Antibody mutations against a Salinigranum Amphi-Trp domain

The surface to be bound is crowded with charge. Aspartates, glutamates and arginines line a helix and the neighbouring strands, with little hydrophobic area between them. Burying such groups costs hydration, so a binder must offer them polar partners while finding enough nonpolar surface to rest on.

The target is an Amphi-Trp domain-containing protein from Salinigranum: MTDTDLPDDDTQRLIDRVREELDARSDVERFEVRPADTPGVVATVEGDGGTEHYHVTLERHPDGETKLHWATLGEEPGN

The starting binder is an antibody Fv: VH: EVQLQQSGPELVKPGASVKMSCKASGYTFTSYHMHWVKQKPGQGLEWIGFIITYNGRAKYNEKFKGKATLTSDKSSSTAYMELSSLTSKDSAVYYCARFTFEYSGLDYWGQGTTLTVSS VL: DVLMTQTPLSLPVSLGDQASISCRSSQSVLDGRGEYTLEWYLQKPGQSPKLLIYKVSNRLSGVPDRFSGSGSGTDFTLKISRVEAEDLGVYYCFQSHRGQDTFGGGTKLEIK

Folding the sequences together gives this model.
């Protein structure tokens, strides 16, 4: 395994959770989820209305639940 | 590094079916979609469809619905395309290619599988 | 559906010439975030296609700077400032808008 670009366990769990949520949506045609340069992940989501990019983080709420927070990114991240 | 190794040439009779494979290595298979592309001899590239390797859902060019069936196997990192009810019009080279939104494109291609349909 | 029209179909050149290849889409390939999802591929004789240019103007690593892409709206251009023998082959534009991916018809770059 390469050791420089592998996500840590918390990031991998977030990736998996985001993929599960996207997989459950019937309006999503294809998607890609990868680690962000900052805490969280970047989700690229394509549906009938086009392609959108999100920075997704895990929020902890007062009731002890954790929820995904989706922030729309303006432009697709560049190389 | 990243490699897509396709199965060998196929010579088949009209009316048969064929299933060809594309084995991926050097990357996390379920993180990228796999596309399939047809090229008849001396002609251009024609997009067939893609499969989401994470969940197995596929989308097809309308022209290939009922002709092509895309599947994948996570455990072997292999994508498959089955072509049914073969005719001479199906004789072509078929490519698998990896898609990434980073490039909005097909960044790695297999070597191609040549299909010849003749009696 | 998005139709991709390339011109010319064949482009004969002498080595060292500048070459210009046009790709026109039947509708916008601009995503809602301001990026055109328009790519260029080269297929050399006997080889698989290879990605050269992504999102109109970005060269993939290892692609010589004599290749440049440009365009906006529905009109896109690939230019080669000084054609070398290794540049010969068929060039394809490609779009991936809304999962209805489409190649252009191809432009064969060949020696006069």
């Amino acid at each position: 395994m390469t050791d420089t670009d592998l996500p840590d366990d918390d990031t991998q769990r977030l990736i998996d959770r985001v993929r599960e949520e996207l997989d459950a949506r019937s309006d999503v045609e294809r998607f890609e989820v990868r680690p962000a340069d900052t805490p969280g992940v970047v989700a690229t989501v394509e549906g009938d209305g086009g392609t959108e990019h999100y920075h997704v983080t895990l929020e902890r709420h007062p009731d002890g639940e954790t929820k995904l927070h989706w922030a729309t990114l303006g432009e697709e991240p560049g190389n | 590094e990243v490699q897509l190794q396709q199965s060998g040439p196929e010579l088949v009779k009209p009316g048969a079916s064929v299933k060809m494979s594309c084995k991926a290595s050097g990357y996390t298979f379920t993180s990228y979609h796999m596309h399939w592309v047809k090229q008849k001899p001396g002609q251009g590239l024609e997009w067939i469809g893609f499969i989401i390797t994470y969940n197995g859902r596929a989308k097809y060019n309308e022209k290939f619905k009922g002709k092509a069936t895309l599947t994948s196997d996570k455990s072997s990192s292999t994508a498959y395309m089955e072509l049914s009810s073969l005719t001479s019009k199906d004789s072509a080279v078929y490519y698998c290619a990896r898609f990434t939104f980073e490039y909005s494109g097909l960044d790695y291609w297999g070597q191609g599988t040549t299909l010849t349909v003749s009696s | 559906d998005v139709l991709m029209t390339q011109t010319p179909l064949s482009l004969p050149v002498s080595l060292g010439d500048q070459a210009s290849i046009s790709c026109r889409s039947s509708q916008s390939v601009l995503d809602g975030r301001g990026e055109y999802t328009l790519e260029w591929y080269l297929q050399k004789p006997g080889q698989s296609p290879k990605l050269l240019i992504y999102k109109v103007s970005n060269r993939l690593s290892g692609v010589p700077d004599r290749f440049s892409g440009s365009g906006s709206g529905t009109d896109f251009t690939l230019k080669i400032s000084r054609v070398e023998a290794e540049d010969l082959g068929v060039y394809y534009c490609f779009q991936s808008h809304r999962g209805q991916d489409t190649f252009g018809g191809g432009t064969k770059l060949e020696i006069k």

HC and LC denote the heavy and light chains, each numbered sequentially. Each trial is compared with the baseline, the best design so far. All verdicts on binding come from assessing modelled interfaces, so neither structures nor outcomes are measured.

1. LC Gly99→Phe is predicted to be harmful. This CDR-L3 glycine hydrogen-bonds through its backbone to target Glu46, whereas the mutant has no reliable docked structure. A phenyl ring may crowd the approach or restrict the backbone shape that the bond needs.

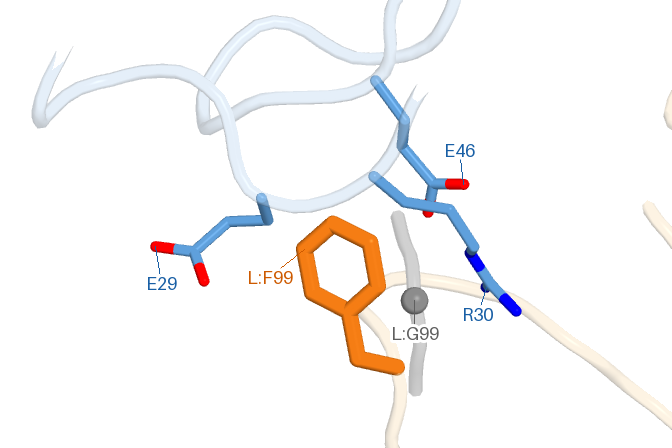
LC Gly99→Phe near target Glu29, Arg30 and Glu46, with the old side chain gray, the new one orange and target residues blue. The close-ups each come from a single predicted structure, whose polar contacts are dashed; the text goes by what most predictions agree on, which may be fewer bonds.

2. With HC Ile52→Leu/Phe101→Gly, predicted binding is weaker. Ile52 in CDR-H2 rests against target Arg30. Phe101 in CDR-H3 covers target Arg30, Phe31, Glu32, Thr44, Glu46 and Thr51, and its backbone hydrogen-bonds to Glu32. The mutant cannot be placed with confidence. Losing the ring is the likelier cause, although the two mutations are not separated.

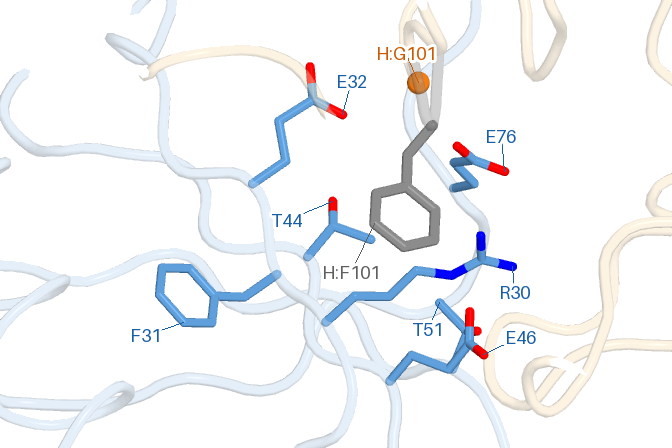
HC Phe101→Gly, laid onto the baseline pose, with target Arg30, Phe31, Glu32, Thr44, Glu46 and Thr51.

3. The pair HC Phe101→Leu/LC Arg98→Tyr is predicted to be harmful. Leucine offers a smaller hydrophobic surface than the ring, and tyrosine removes a CDR-L3 positive charge that grazes target Glu46 and Asp48. No dependable pose emerges, and either change could be responsible.

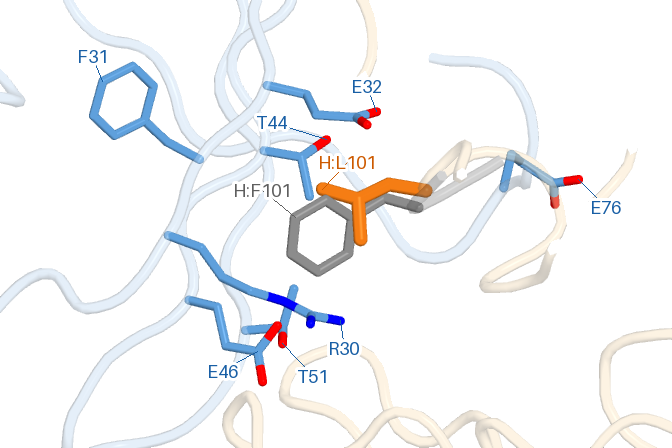
HC Phe101→Leu beside target Arg30, Phe31, Glu32, Thr44, Glu46 and Thr51.

4. LC Asp101→Glu weakens predicted binding. The CDR-L3 aspartate forms a salt bridge with target Arg30. Glutamate keeps the charge but adds a methylene, and the docking becomes uncertain. The position of the carboxylate seems to matter as well as its charge.

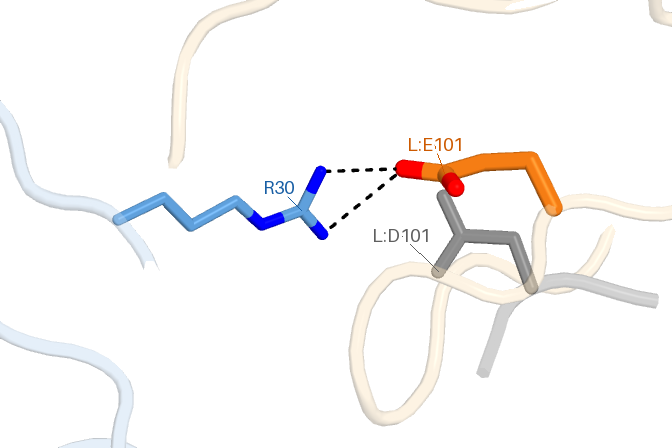
LC Asp101→Glu and target Arg30.

5. HC Phe101→Leu alone is predicted to be harmful. The broad contact across the target's strands gives way to an unresolved binding mode, so this mutation suffices for a loss like that in trial 3. A flat ring probably covers this surface better than a branched aliphatic chain.

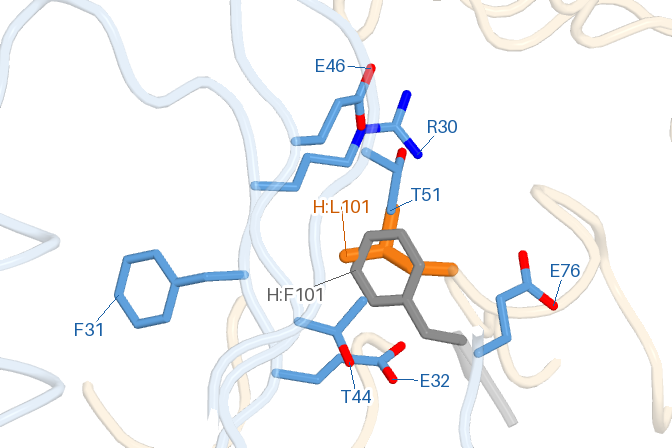
HC Phe101→Leu with target Arg30, Phe31, Glu32, Thr44, Glu46 and Thr51.

6. Predicted binding is weaker for LC Asp31→Tyr. The CDR-L1 aspartate only brushes target Thr51, yet the mutant has no trustworthy pose. So light a contact does not explain the loss; added bulk or a change in loop shape might.

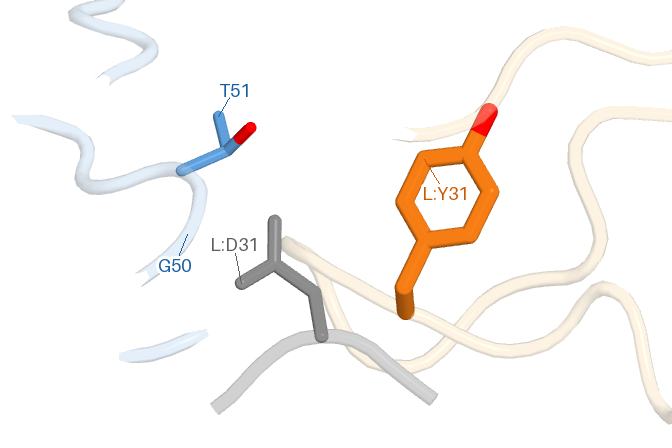
LC Asp31→Tyr next to target Gly50 and Thr51.

7. HC Ile52→Met is predicted to be helpful and enters the baseline. Isoleucine lies against target Arg30, while methionine reaches both Arg30 and Phe31. Its longer, flexible chain appears to make better use of a scarce nonpolar patch. The gain comes even though HC Ser31 loses its hydrogen bond to target Arg19.

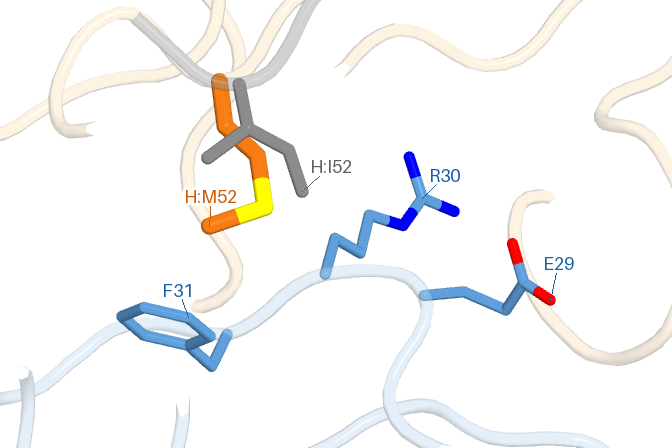
HC Ile52→Met with target Glu29, Arg30 and Phe31.

8. With HC His33→Glu/LC Arg98→Lys, predicted binding is stronger, and both mutations are carried forward. In CDR-H1, His33 leans on target Arg30 and hydrogen-bonds to the backbone of target Phe31; glutamate replaces these contacts with a salt bridge to Arg30. LC Arg98 bonds to the backbone of target Gly49 in the baseline, whereas lysine just skims Glu46 and Gly50.

Elsewhere, HC Tyr32 meets target Glu32, HC Tyr54 meets Asp23, and LC Gly99 regains its bond to Glu46. HC His35 loses its bond to target Arg30, and HC Lys59 and LC His97 lose packing contacts. The salt bridge is a plausible source of the gain, but it is not isolated here.

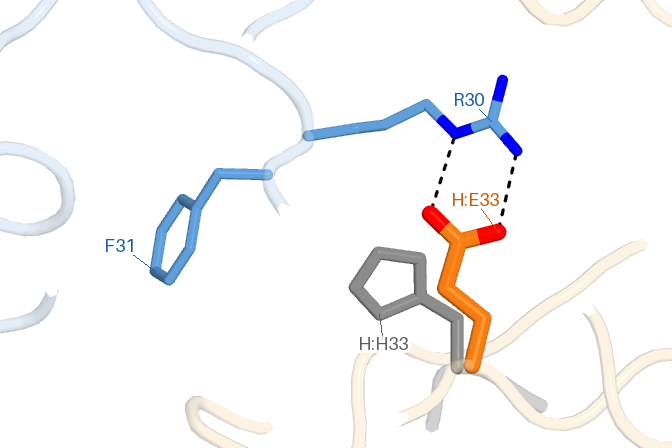
HC His33→Glu facing target Arg30 and Phe31.

9. HC Glu33→Ser/LC Gly32→Lys is predicted to be harmless but no improvement, so the baseline stands. Serine touches target Arg30 without the salt bridge, and HC His35 bonds to that arginine again. In CDR-L1, Gly32 pairs backbone to backbone with target Thr51; lysine instead bonds to the Gly49 backbone and forms a salt bridge with Glu52. One ion pair may be compensating for the other.

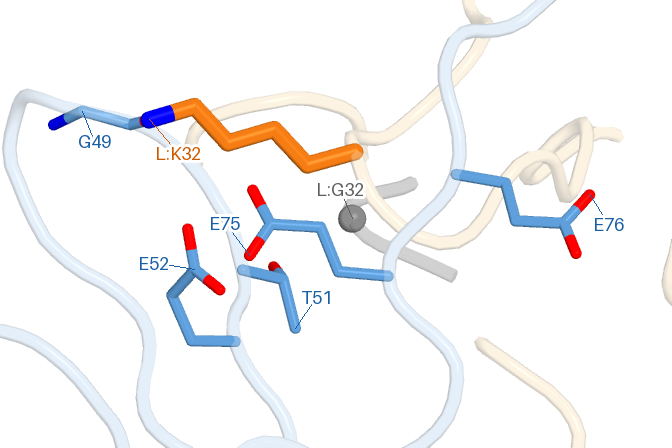
LC Gly32→Lys near target Gly49, Thr51 and Glu52.

10. Predicted binding is far weaker with HC Asn55→Tyr/LC Gly99→Val. In the baseline, Asn55 of CDR-H2 hydrogen-bonds to Asp23 on the target helix, and the Gly99 backbone bonds to target Glu46. Both positions gain bulk, and no credible complex results. This trial cannot divide the blame.

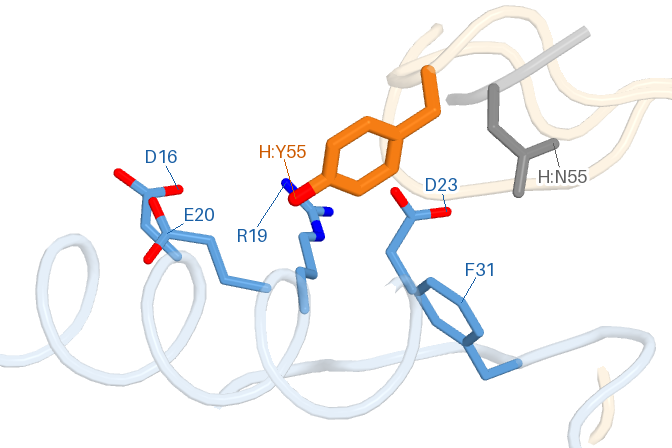
HC Asn55→Tyr with target Arg19, Glu20, Asp23 and Phe31.

11. HC Tyr54→Phe is predicted to be harmful. Either ring at this CDR-H2 position sits against target Arg19, Asp23 and Phe31, so the contacts do not account for the difference. The hydroxyl may suit the charged surroundings better than a bare ring edge.

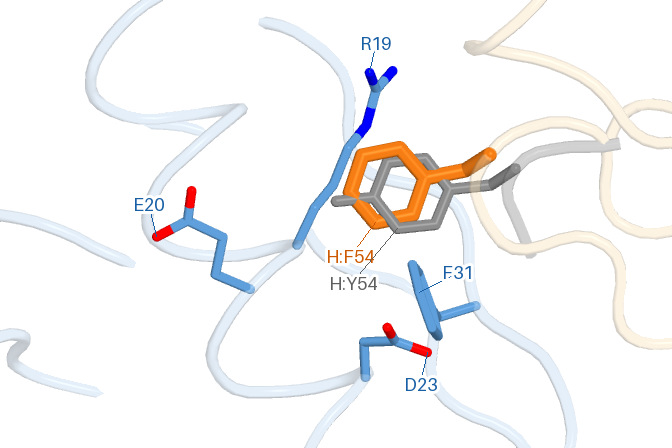
HC Tyr54→Phe among target Arg19, Glu20, Asp23 and Phe31.

12. HC Gly26→Glu/His35→Leu gives weaker predicted binding. Of these CDR-H1 positions, 26 makes no lasting target contact and 35 only grazes target Arg30, before and after. However, HC Glu33 loses its salt bridge to Arg30 and HC Tyr32 leaves target Glu32, while HC Lys59 gains contact with Glu29. The harm seems indirect, perhaps because one or both mutations disturb the loop.

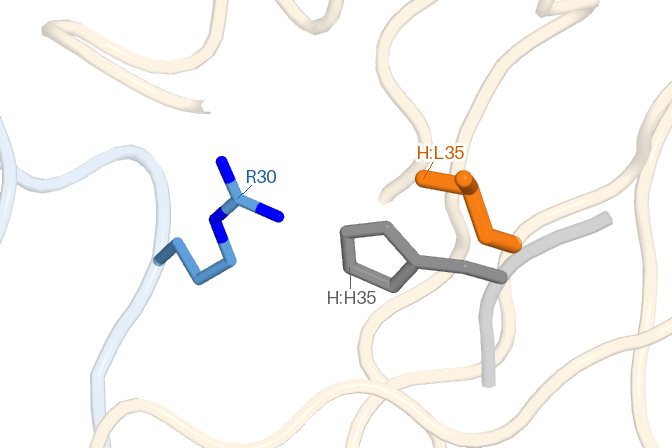
HC His35→Leu and target Arg30.

13. HC Asn55→Tyr by itself is predicted to be very harmful. The asparagine's hydrogen bond to target Asp23 is given up, and the mutant finds no convincing pose. A compact amide probably fits against the helix where a phenol cannot. This mutation could account for trial 10, leaving the effect of LC Gly99→Val unknown.

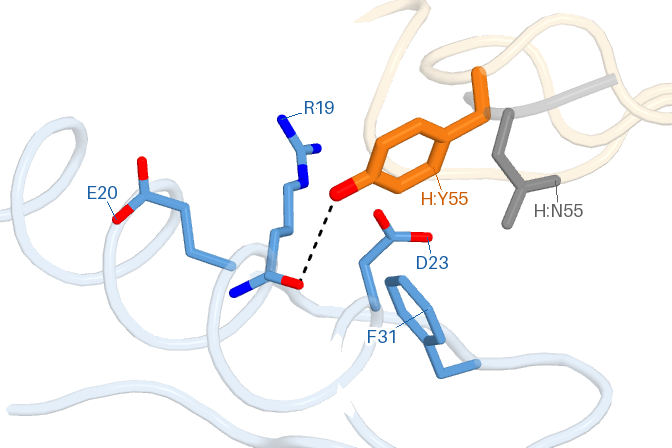
HC Asn55→Tyr beside target Arg19, Glu20, Asp23 and Phe31.

14. For HC Ser31→Leu/Phe99→Gly, predicted binding is much weaker. Ser31 in CDR-H1 hydrogen-bonds to target Arg19 in this baseline, while leucine lies against Ile15. Phe99 in CDR-H3 lightly touches target Arg30 and Glu32, and glycine keeps neither contact. The binder shifts: HC Tyr32 and Thr100 lose their hold on target Glu32, which bonds to the backbone of HC Glu102. The ring may support its loop, but either mutation could cause the shift.

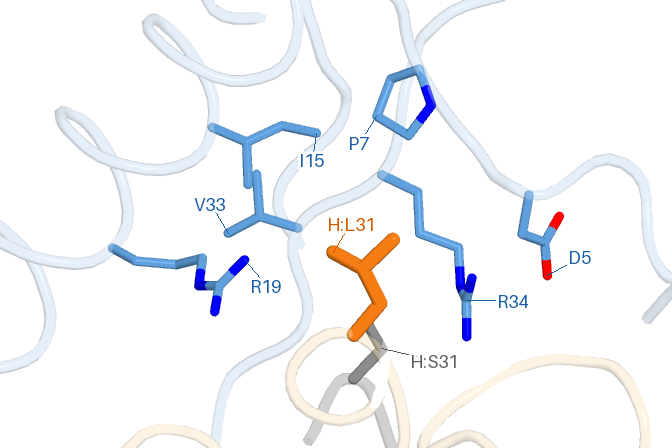
HC Ser31→Leu near target Ile15, Arg19, Val33 and Arg34.

15. HC Tyr54→Glu is predicted to be strongly harmful. Glutamate still touches target Arg19, but gives up the ring's contact with Phe31 and puts negative charge close to Asp23. The binder moves, and HC Tyr32 parts from target Glu32. Repulsion and lost packing probably both contribute; with trial 11, this suggests a preference for a neutral aromatic with a polar tip.

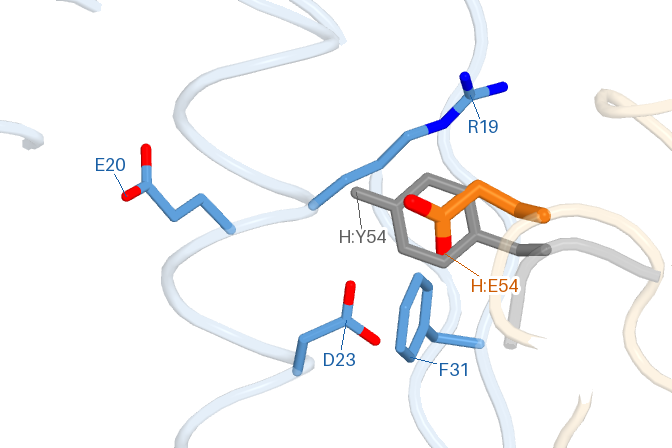
HC Tyr54→Glu with target Arg19, Glu20, Asp23 and Phe31.

16. HC Ser31→Thr strengthens predicted binding and joins the baseline. Serine's hydrogen bond to target Arg19 gives way to glancing contacts with Arg19, Glu32 and Val33. These do not explain the gain, though a β-branched side chain might steady the loop. In the resulting design, neighbouring HC Thr30 hydrogen-bonds to Arg19.

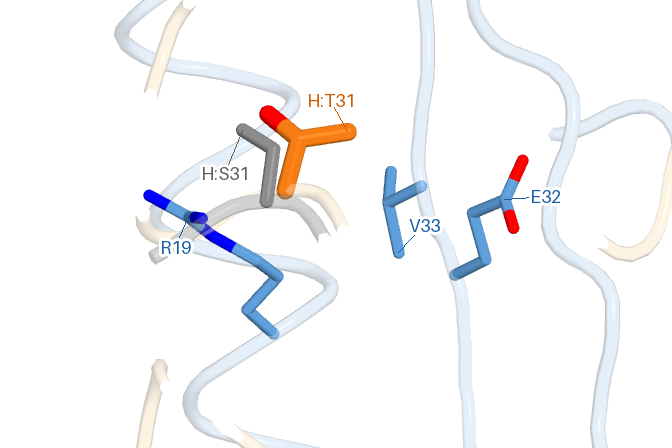
HC Ser31→Thr beside target Arg19, Glu32 and Val33.

17. Predicted binding is weaker with HC Arg57→Leu. This CDR-H2 arginine, paired with target Asp23 in the starting design, now hydrogen-bonds to the backbone of Val28. Leucine merely brushes target Glu29. A long, positive hydrogen-bond donor seems better suited to this acidic edge.

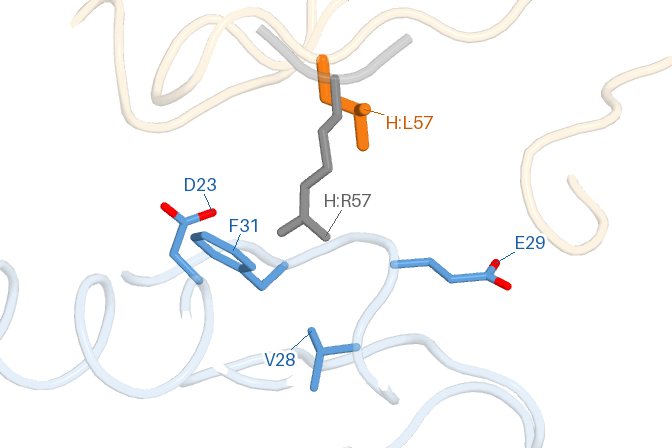
HC Arg57→Leu with target Asp23, Val28, Glu29 and Phe31.

18. LC Lys98→Arg is predicted to be harmless, with no clear benefit, and lysine stays. In this baseline the lysine bonds to the backbone of target Asp48, whereas arginine makes light contacts with target Arg30 and the stretch from Glu46 to Gly50. Either cation appears acceptable, which points indirectly to HC His33→Glu as the useful mutation in trial 8.

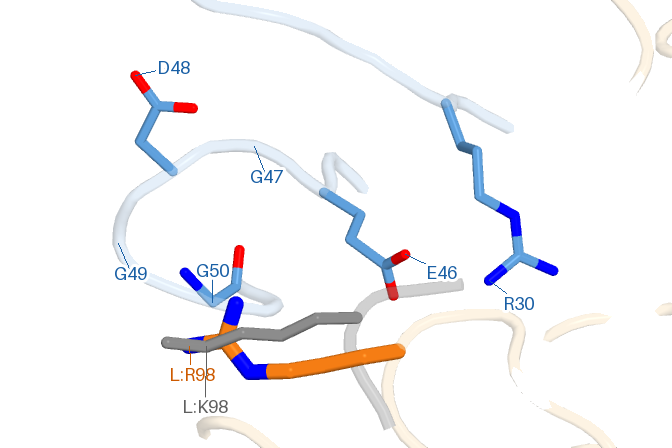
LC Lys98→Arg near target Arg30, Glu46, Asp48 and Gly50.

The best design carries HC Ser31→Thr/His33→Glu/Ile52→Met and LC Arg98→Lys. Its interface is modelled with confidence, and its predicted binding is far stronger than that of the starting design.

Final sequence: VH: EVQLQQSGPELVKPGASVKMSCKASGYTFTTYEMHWVKQKPGQGLEWIGFIMTYNGRAKYNEKFKGKATLTSDKSSSTAYMELSSLTSKDSAVYYCARFTFEYSGLDYWGQGTTLTVSS VL: DVLMTQTPLSLPVSLGDQASISCRSSQSVLDGRGEYTLEWYLQKPGQSPKLLIYKVSNRLSGVPDRFSGSGSGTDFTLKISRVEAEDLGVYYCFQSHKGQDTFGGGTKLEIK

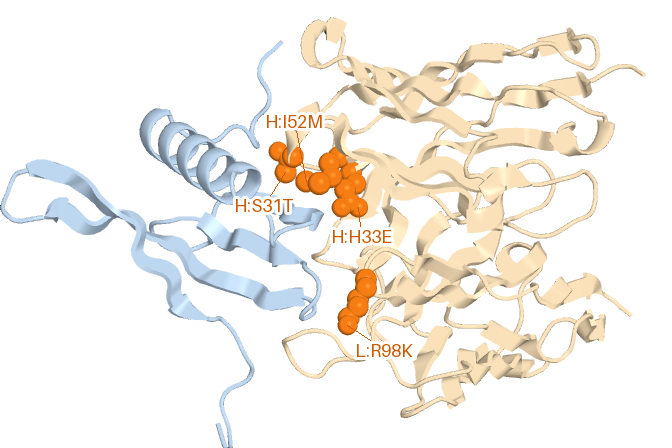
The final complex, with the target pale blue, the binder pale orange and side chains that differ from the start as orange spheres.

The predictions favor a binder built around target Arg30, offering it both charge and nonpolar cover. HC Glu33 supplies a carboxylate, HC Phe50 and Met52 lie against it, and the methionine extends to target Phe31. HC Phe101 provides a broad ring across the strands, and its backbone joins HC Thr100 in bonding to target Glu32. Along the helix, the favored residues are tyrosine at HC 54, a small amide at HC 55 for target Asp23, and threonine at HC 31, with arginine at HC 57 reaching the adjoining loop. The light chain does best with glycine at 99, aspartate at 31 and 101, and either lysine or arginine at 98.

The predictions argue against shrinking HC Phe101, placing an acid beside target Asp23, stripping the polar groups from HC 54 or 57, and putting rings at HC 55, LC 31 or LC 99. Even conservative swaps need checking, since one methylene or hydroxyl can change the predicted outcome.